# Mutating a minibinder against a DUF402 domain-containing protein

The target was the DUF402 domain-containing protein from *Aliicoccus persicus*.

Target sequence: MRTKFIDKRGWRRVTDSSYKEQLVTLDDERCLVGLIRINKVTNPLTVKIVGEDVCVVAPGYRWLTIMPENKYYSITVMYDEDWKVLQYYIDINYEHTLELDNARRKDLYLDVLVLPSGKKEVVDKKDLKHALKKDKVTKEQFDFAYSIVDEVYQMLDSDFNGFTTFCNDCKEVMNK

Starting binder sequence: MKIDNNKIVTIKLAGQKVEMTGLELAPALARLSGNKDDKIAKKLYKEAVKDAKKYFPDYEYSVN

The two are predicted to dock like this:
Amino acid sequence: MRTKFIDKRGWRRVTDSSYKEQLVTLDDERCLVGLIRINKVTNPLTVKIVGEDVCVVAPGYRWLTIMPENKYYSITVMYDEDWKVLQYYIDINYEHTLELDNARRKDLYLDVLVLPSGKKEVVDKKDLKHALKKDKVTKEQFDFAYSIVDEVYQMLDSDFNGFTTFCNDCKEVMNK
Amino acid sequence: MKIDNNKIVTIKLAGQKVEMTGLELAPALARLSGNKDDKIAKKLYKEAVKDAKKYFPDYEYSVN
Repeated sequence: MRTKFIDKRGWRRVTDSSYKEQLVTLDDERCLVGLIRINKVTNPLTVKIVGEDVCVVAPGYRWLTIMPENKYYSITVMYDEDWKVLQYYIDINYEHTLELDNARRKDLYLDVLVLPSGKKEVVDKKDLKHALKKDKVTKEQFDFAYSIVDEVYQMLDSDFNGFTTFCNDCKEVMNK
Repeated sequence: MKIDNNKIVTIKLAGQKVEMTGLELAPALARLSGNKDDKIAKKLYKEAVKDAKKYFPDYEYSVN
């Protein structure tokens, strides 16, 4: 299990970027929101998401990370240079630290990838299974990660528009 | 068998009885079980599991 920082410190693919973060409260939920503006990269990155090839790292692209205080997942919204959503990348976590200049989470390996259409998939199941075999996570942590995936799926299936509106509200706060 | 996130249970934590939901218990168990090298965390995990077994007896807990 690894600590991941919201500001993406040490990200080798991105050679020039700017970053800002804020603590915000939306709908009575306190969140730390971070915005990375990507200026230069070593190579653009294209990934396959639910069978579709999507470029997610390129010059001019933006990554908005939303880390709610009382949830067990964080959201990274990946935008192109025109603020068009490319995907929602949802990390499954069990601890969020909402400290300015030190915002971070403890990653449970599983991620939910979501296209703008609402199509979604769970990835990195093999990594979590390997971590369990190697005693890097416990049975409790393994089961908890999957229980949060189930919560995320229920949220997305029940109110996808509410989810995308929440993400857009966070973007608008950061663009003021 | 999964822990029911909406079920309210009472467990003993640090010598005090604490009411919590399964949603609160699951991350606490996950955190404590991952701190096996911390003597205090290990003791708290064993106490939490002893009480959790009253409500979720069929769950396979990681460590004693």

All structures and binding outcomes described here were predicted by computation rather than measured.

## 1. L23M, S33N, K36A

Relative to the starting design, the first template, this triple mutant was predicted to bind far worse. In the binder, Ser33 on helix 1 had hydrogen-bonded to and rested against target Thr138, loop residue Lys36 had grazed target Asp135, and Leu23 on helix 1 had no lasting contact.

The mutant could not be placed reliably on the target. Losing the serine's fit was a plausible cause, though the three mutations could not be separated. The template was kept.

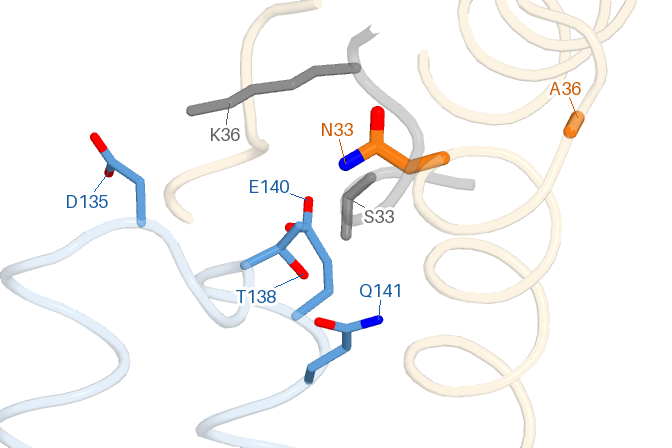
S33N and K36A, with old side chains in gray, new ones in orange, and target Asp135, Thr138, Glu140 and Gln141 in blue. The close-ups each come from a single predicted structure, whose polar contacts are dashed; a bond that most other predictions lack is treated as absent in the text.

## 2. P27R

P27R made predicted binding much stronger. On binder helix 1, Pro27 had lain against target Tyr72 and Phe144. Arginine kept both contacts, packed against target Tyr94 as well, and hydrogen-bonded to both tyrosines and the Tyr94 backbone. Its long aliphatic stem and polar tip probably suited this aromatic patch.

Elsewhere, binder Leu23 settled onto target Phe144 and Ile148, and binder Asn5 bonded to the backbone of target Ser147. A few contacts disappeared, including the salt bridge from binder Arg31 to target Glu95. This mutant became the template.

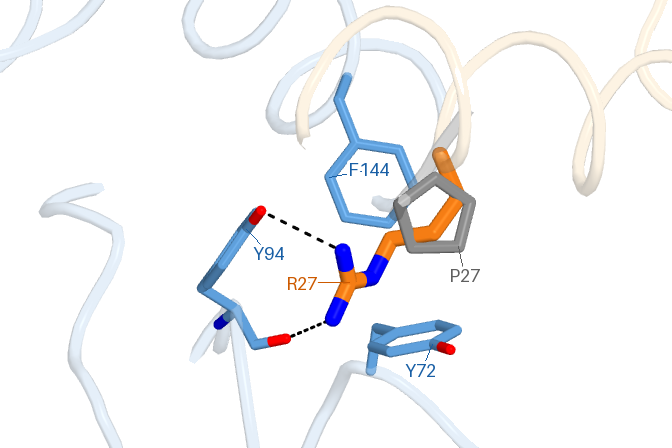
P27R beside target Tyr72, Tyr94 and Phe144.

## 3. A26L, A30S, S33K

Introduced into binder helix 1, A26L, A30S and S33K gave a severely compromised predicted affinity. Leu26 packed against target Asp143 and Phe144, where alanine had made little contact. Ser30 bonded to target Tyr94 but lost alanine's contact with target Phe144 and its backbone hydrogen bond to target Gln141. Lys33 gave up serine's hydrogen bond to target Thr138.

The losses at positions 30 and 33 may have outweighed the added packing. The template stayed.

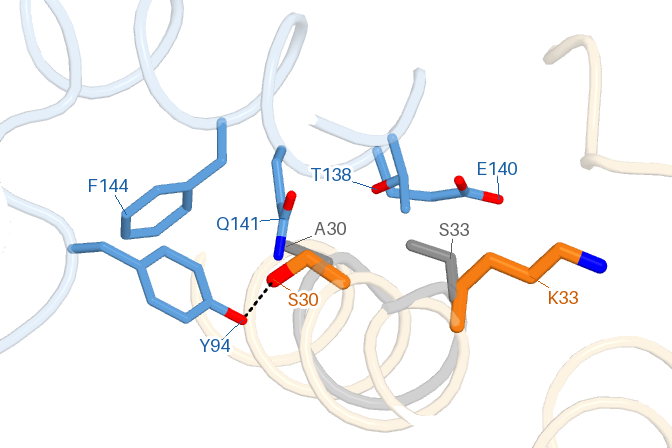
A30S and S33K with target Tyr94, Thr138, Glu140, Gln141 and Phe144.

## 4. Y61D

Binding to the target under Y61D was predicted to be roughly preserved. Tyr61, in a binder loop, had only brushed target Glu140, and aspartate likewise skimmed target Lys139 and Glu140. This peripheral position apparently tolerated very different chemistry, even though a few contacts elsewhere lapsed. The mutation was not adopted.

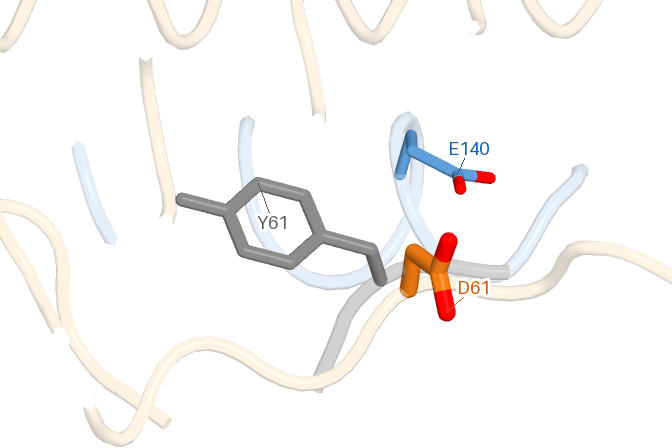
Y61D near target Glu140.

## 5. A26S, L29Y, A30R

With A26S, L29Y and A30R in place, the target was predicted to be engaged far worse than by the template. On binder helix 1, Ala26 had lightly touched target Phe144 and Ser147, Leu29 had leaned on target Glu140, and Ala30 had nestled among target Glu140, Gln141 and Phe144.

No dependable complex emerged. Arginine may have been too large for the space at position 30, although the other mutations could have contributed. All three were dropped.

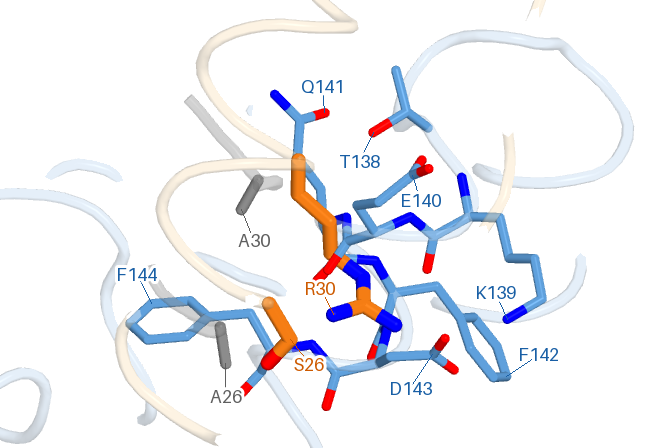
A30R and A26S, overlaid on the template's pose, with target residues Thr138 through Phe144.

## 6. A26L, D38S, D51E, V63T

Flag on A26L, D38S, D51E and V63T: a predicted affinity gain. On binder helix 1, leucine replaced the glancing contacts of Ala26 with packing against target Glu140, Asp143 and Phe144. Binder positions 38 and 63, in loops, and 51, on helix 2, had no persistent target contact before or after.

Fuller hydrophobic coverage by Leu26 was a plausible explanation, but the mutation was not tested alone. Binder Tyr59 also regained contact with target Glu140, while binder Ala30 eased off target Phe144. All four mutations entered the template.

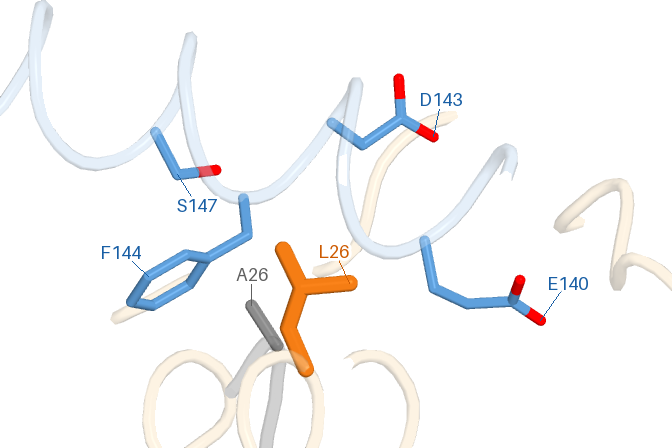
A26L with target Glu140, Asp143, Phe144 and Ser147.

## 7. A30M

Relative to the template, A30M was predicted to bind far worse. Binder Ala30 had sat against target Glu140 and Gln141, with its backbone bonded to the latter. Methionine additionally reached target Tyr94 and Phe144, but that bond disappeared, as did the hydrogen bonds from binder Arg27 and Arg31 to target Tyr94.

The larger side chain probably kept helix 1 from seating closely, a cost that extra packing did not repay. Alanine was retained.

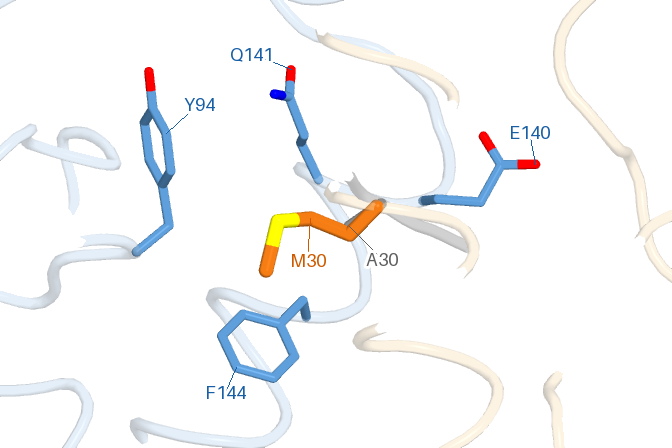
A30M among target Tyr94, Glu140, Gln141 and Phe144.

## 8. L26E, A30E, R31K

L26E, A30E and R31K made computed binding much weaker. On binder helix 1, Leu26 had covered target Glu140, Asp143 and Phe144, Ala30 had fitted against target Glu140 and Gln141, and the Arg31 backbone had bonded to target Tyr94.

The mutant had no trustworthy bound arrangement. Two new carboxylates facing acidic target residues could have caused repulsion, perhaps compounded by crowding at position 30. The template was unchanged.

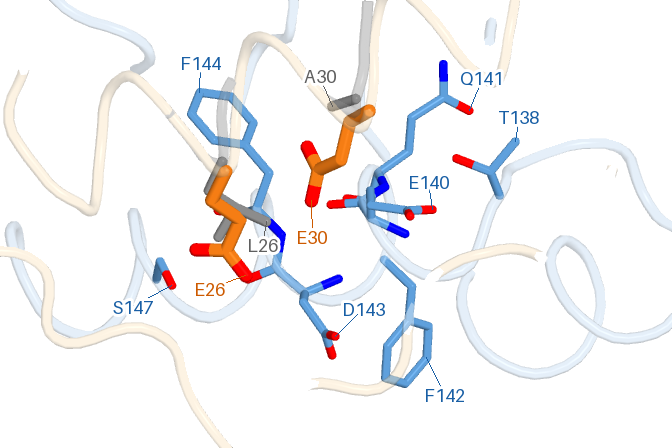
A30E and L26E, overlaid on the template's pose, near target Glu140, Gln141, Asp143 and Phe144.

## 9. R31V, Y45F, K50E

Introduced into the binder, R31V, Y45F and K50E gave an improved predicted affinity. On helix 1, Val31 packed against target Tyr94, where arginine had made a backbone hydrogen bond. On helix 2, Phe45 stayed against target Glu140 but lacked the hydroxyl for tyrosine's hydrogen bond. Position 50, also on helix 2, remained out of steady contact.

Both interface mutations gave up a hydrogen bond and left nonpolar side chains against the target, but none of the three could be credited individually. All were carried into the template.

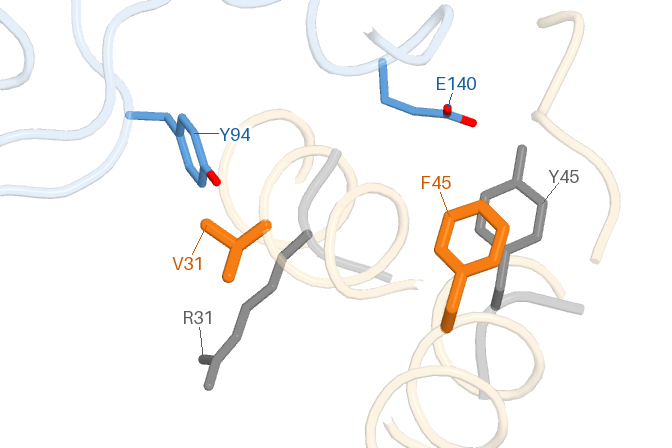
Y45F and R31V with target Tyr94 and Glu140.

## 10. V31T

Modelled binding to the target under V31T was essentially preserved. Threonine, similar to valine in shape, exchanged packing against target Tyr94 for side-chain and backbone hydrogen bonds to it. Binder Arg27 now leaned on that tyrosine, and binder Lys2 formed a salt bridge with target Asp150. Polar and nonpolar contact seemed about equally useful here, and the template kept valine.

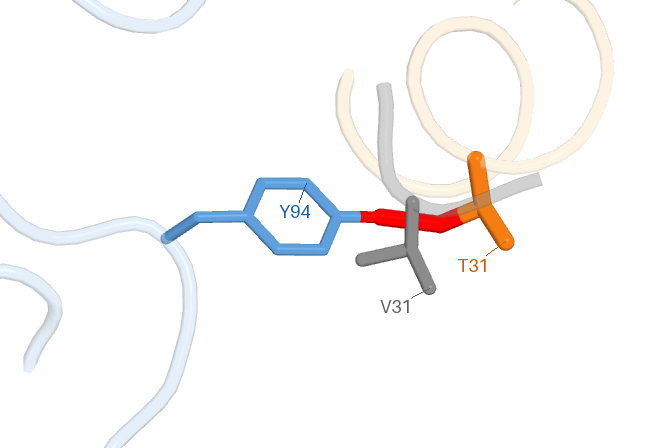
V31T beside target Tyr94.

## 11. L29K, F45Y, Y61L

With L29K, F45Y and Y61L in place, predicted engagement of the target fell far below the template's. Binder Leu29 and Phe45 had both pressed against target Glu140, which binder Tyr61 only grazed. No reliable binding mode was found.

Tyrosine at position 45 had been compatible with earlier templates, and position 61 had tolerated aspartate. Suspicion therefore fell on L29K, despite its charge complementing the glutamate, though this remained an inference. The mutant was set aside.

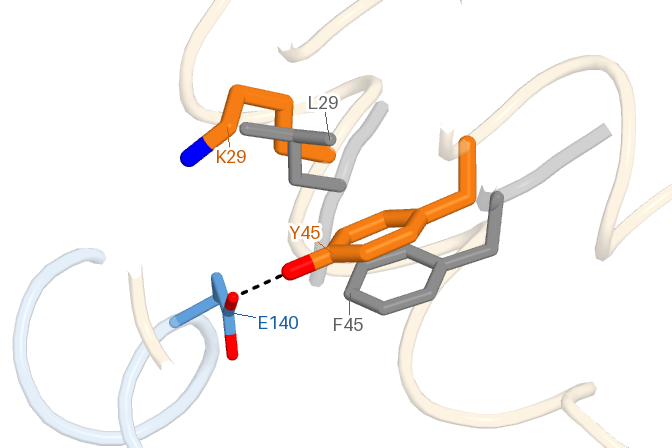
F45Y and L29K around target Glu140.

## 12. R27T, S33N, F45H

Flag on R27T, S33N and F45H: a large predicted affinity loss. Binder Thr27 still met target Tyr72 and Phe144 but lacked arginine's bond to the backbone of target Tyr94, probably because it was too short. Binder Asn33 stayed against target Thr138 but hydrogen-bonded to target Glu140 instead. Binder His45 bonded to the same glutamate in place of packing against it.

The new hydrogen bonds apparently did not make up for the contacts surrendered. The template stood.

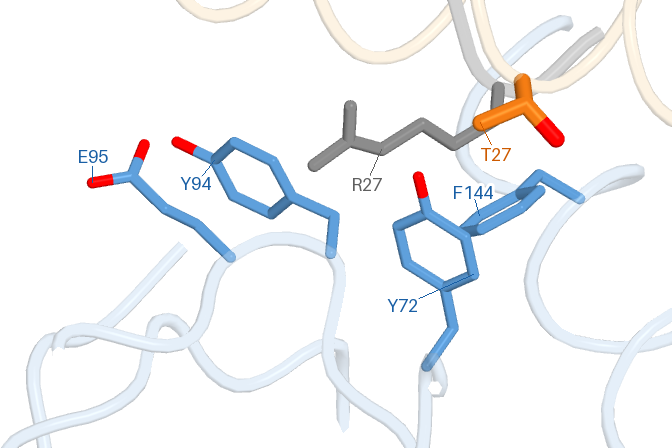
R27T with target Tyr72, Tyr94, Glu95 and Phe144.

## 13. S33K, K36L, F45L

Relative to the template, S33K, K36L and F45L were expected to weaken binding greatly. Binder Lys33 formed a salt bridge with target Glu140 but lost the hydrogen bond to target Thr138. Binder Leu36 lacked lysine's faint contacts with target Asp135 and Thr138, and binder Leu45 no longer reached target Glu140 as the aromatic ring had.

An added charge pair thus seemed a poor substitute for the original fit. None of the mutations was kept.

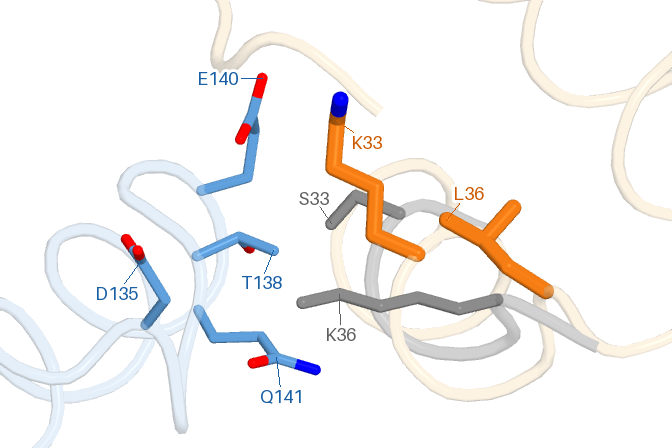
S33K and K36L with target Asp135, Thr138, Glu140 and Gln141.

## 14. Y59K

Y59K made little difference to predicted binding. In a binder loop, Tyr59 had lain against target Glu140 and Asp143 and hydrogen-bonded to the aspartate. Lysine kept the Asp143 contact and formed a salt bridge there.

Binder Arg27 gained contacts with target Tyr72 and Tyr94, while binder Leu26 lost its packing. These shifts may have offset each other. Tyrosine remained in the template.

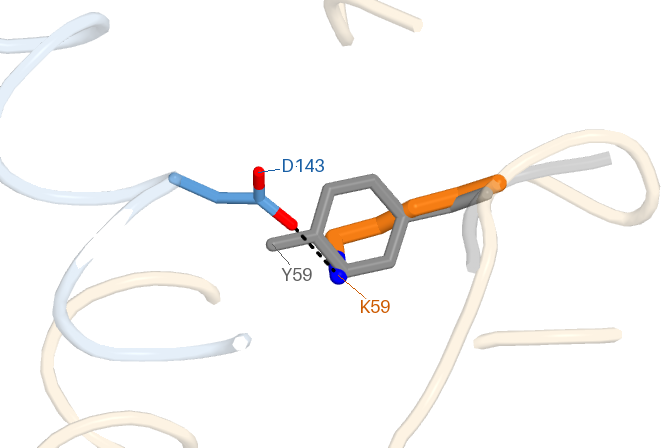
Y59K beside target Asp143, with the template overlaid on the mutant's pose.

## 15. S33K

Introduced into the binder alone, S33K gave a reduced predicted affinity. Lysine lay against target Thr138 and Glu140 without serine's hydrogen bond to the threonine. The nearby backbone bond from binder Ala30 to target Gln141 was also lost.

This isolated a mutation shared by mutants 3 and 13 and suggested that a short hydroxyl side chain suited the site. The milder loss here hinted that their other mutations had added to the damage. Serine was retained.

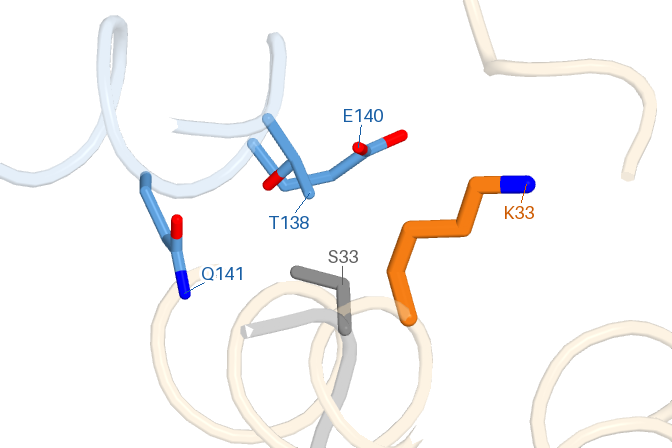
S33K with target Thr138, Glu140 and Gln141.

## 16. L26K

Binding to the target under L26K was predicted to be impaired. Binder Lys26 hydrogen-bonded to target Ser147 but abandoned leucine's packing against target Glu140, Asp143 and Phe144, and formed no salt bridge with either acid.

A nonpolar side chain probably suited this spot better. Lost packing was not a complete explanation, however, since mutant 14 had shed the same contacts at no evident net cost. The template kept leucine.

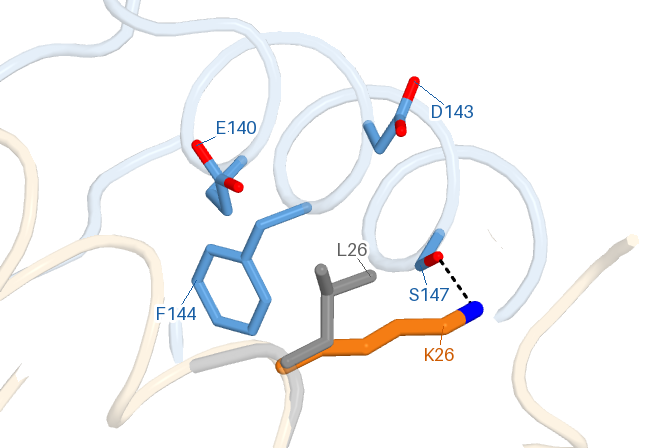
L26K with target Glu140, Asp143, Phe144 and Ser147.

## 17. A30H

With A30H in place, the target was engaged far worse in the prediction than by the template. In this template, binder Ala30 was tucked against target Glu140, Gln141 and Phe144, with its backbone bonded to Gln141.

The mutant could not be positioned with confidence, so its contacts were unknown. Together with A30M, the result pointed to a site with little room beyond a methyl group. Alanine stayed.

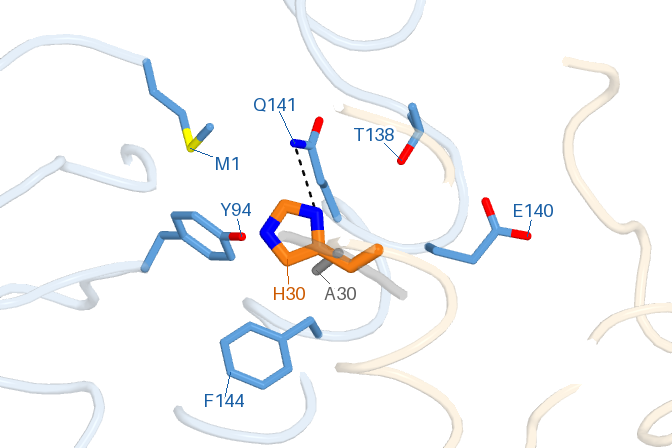
A30H near target Tyr94, Thr138, Glu140, Gln141 and Phe144.

## 18. Y59H

Flag on Y59H: little or no change in predicted affinity. Binder His59 preserved tyrosine's packing and hydrogen bond with target Asp143, though not its contact with target Glu140. As with Y59K, binder Arg27 gained contacts while binder Leu26 lost them. The position seemed to accept several side chains able to donate a hydrogen bond to the aspartate. The template was left alone.

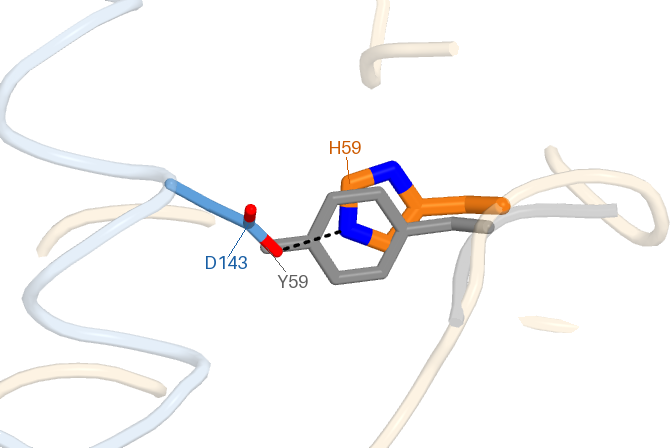
Y59H beside target Asp143, with the template overlaid on the mutant's pose.

## 19. R27Q, L29M, A30E

Relative to the template, the mutant carrying R27Q, L29M and A30E was predicted to bind far worse. On binder helix 1, Arg27 had spanned target Tyr72, Phe144 and the Tyr94 backbone, Leu29 had rested on target Glu140, and Ala30 had occupied its close fit by target Gln141.

No convincing complex was obtained. Glutamine's shorter reach and glutamate's bulk and charge were both plausible causes, and methionine's role was unresolved. The mutations were discarded.

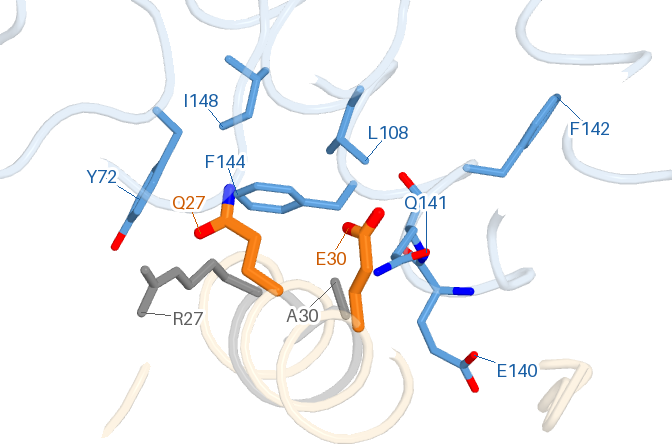
R27Q and A30E, overlaid on the template's pose, near target Tyr72, Glu140, Gln141, Phe144 and Ile148.

## Final design

The best design was mutant 9, which carried A26L, P27R, R31V, D38S, Y45F, K50E, D51E and V63T. It was predicted to bind far better than the starting design, with a confidently modelled interface.

Final binder sequence: MKIDNNKIVTIKLAGQKVEMTGLELLRALAVLSGNKDSKIAKKLFKEAVEEAKKYFPDYEYSTN

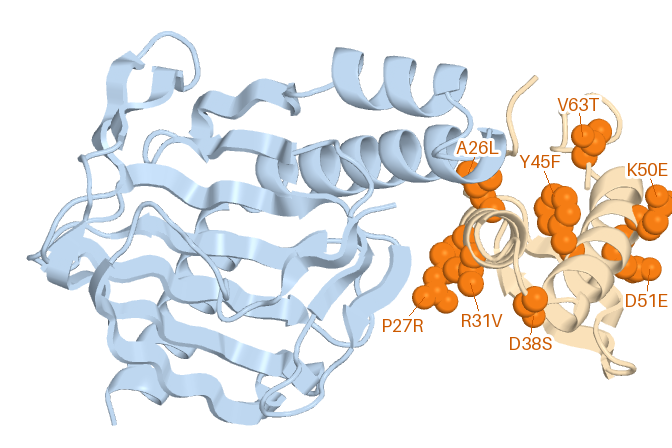
The whole final complex, with the target in pale blue, the binder in pale orange and side chains that differ from the start as orange spheres.

## What this target wants from a binder

The predictions favored binder helix 1 seated closely against target Glu140, Gln141 and Phe144 and reaching across to target Tyr72 and Tyr94. Arginine at binder position 27, combining aromatic packing with hydrogen bonding, gave the only gain traced to a single mutation. Binder position 30 favored alanine, as every mutant with a larger residue there fared far worse. Position 33 favored serine, bonded to target Thr138.

Around this core, the favored design placed nonpolar binder side chains: Leu23 against target Phe144 and Ile148, Leu26 against target Glu140, Asp143 and Phe144, and Leu29 and Phe45 against target Glu140. Of these, only position 26 was probed by a single mutation. Binder Asn5 and Ser62, never varied, added hydrogen bonds to target Ser147 and Glu140, respectively. There was more freedom at binder position 31 (valine or threonine), 59 (tyrosine, lysine or histidine) and 61 (tyrosine or aspartate).

The predictions disfavored bulk at binder position 30 and lysine at 26 or 33. Combined mutants also cautioned against shortening Arg27, replacing Leu29 or putting glutamates at 26 and 30. Although this face of the target carried acidic residues, close fit appeared to matter more than simply adding opposite charge.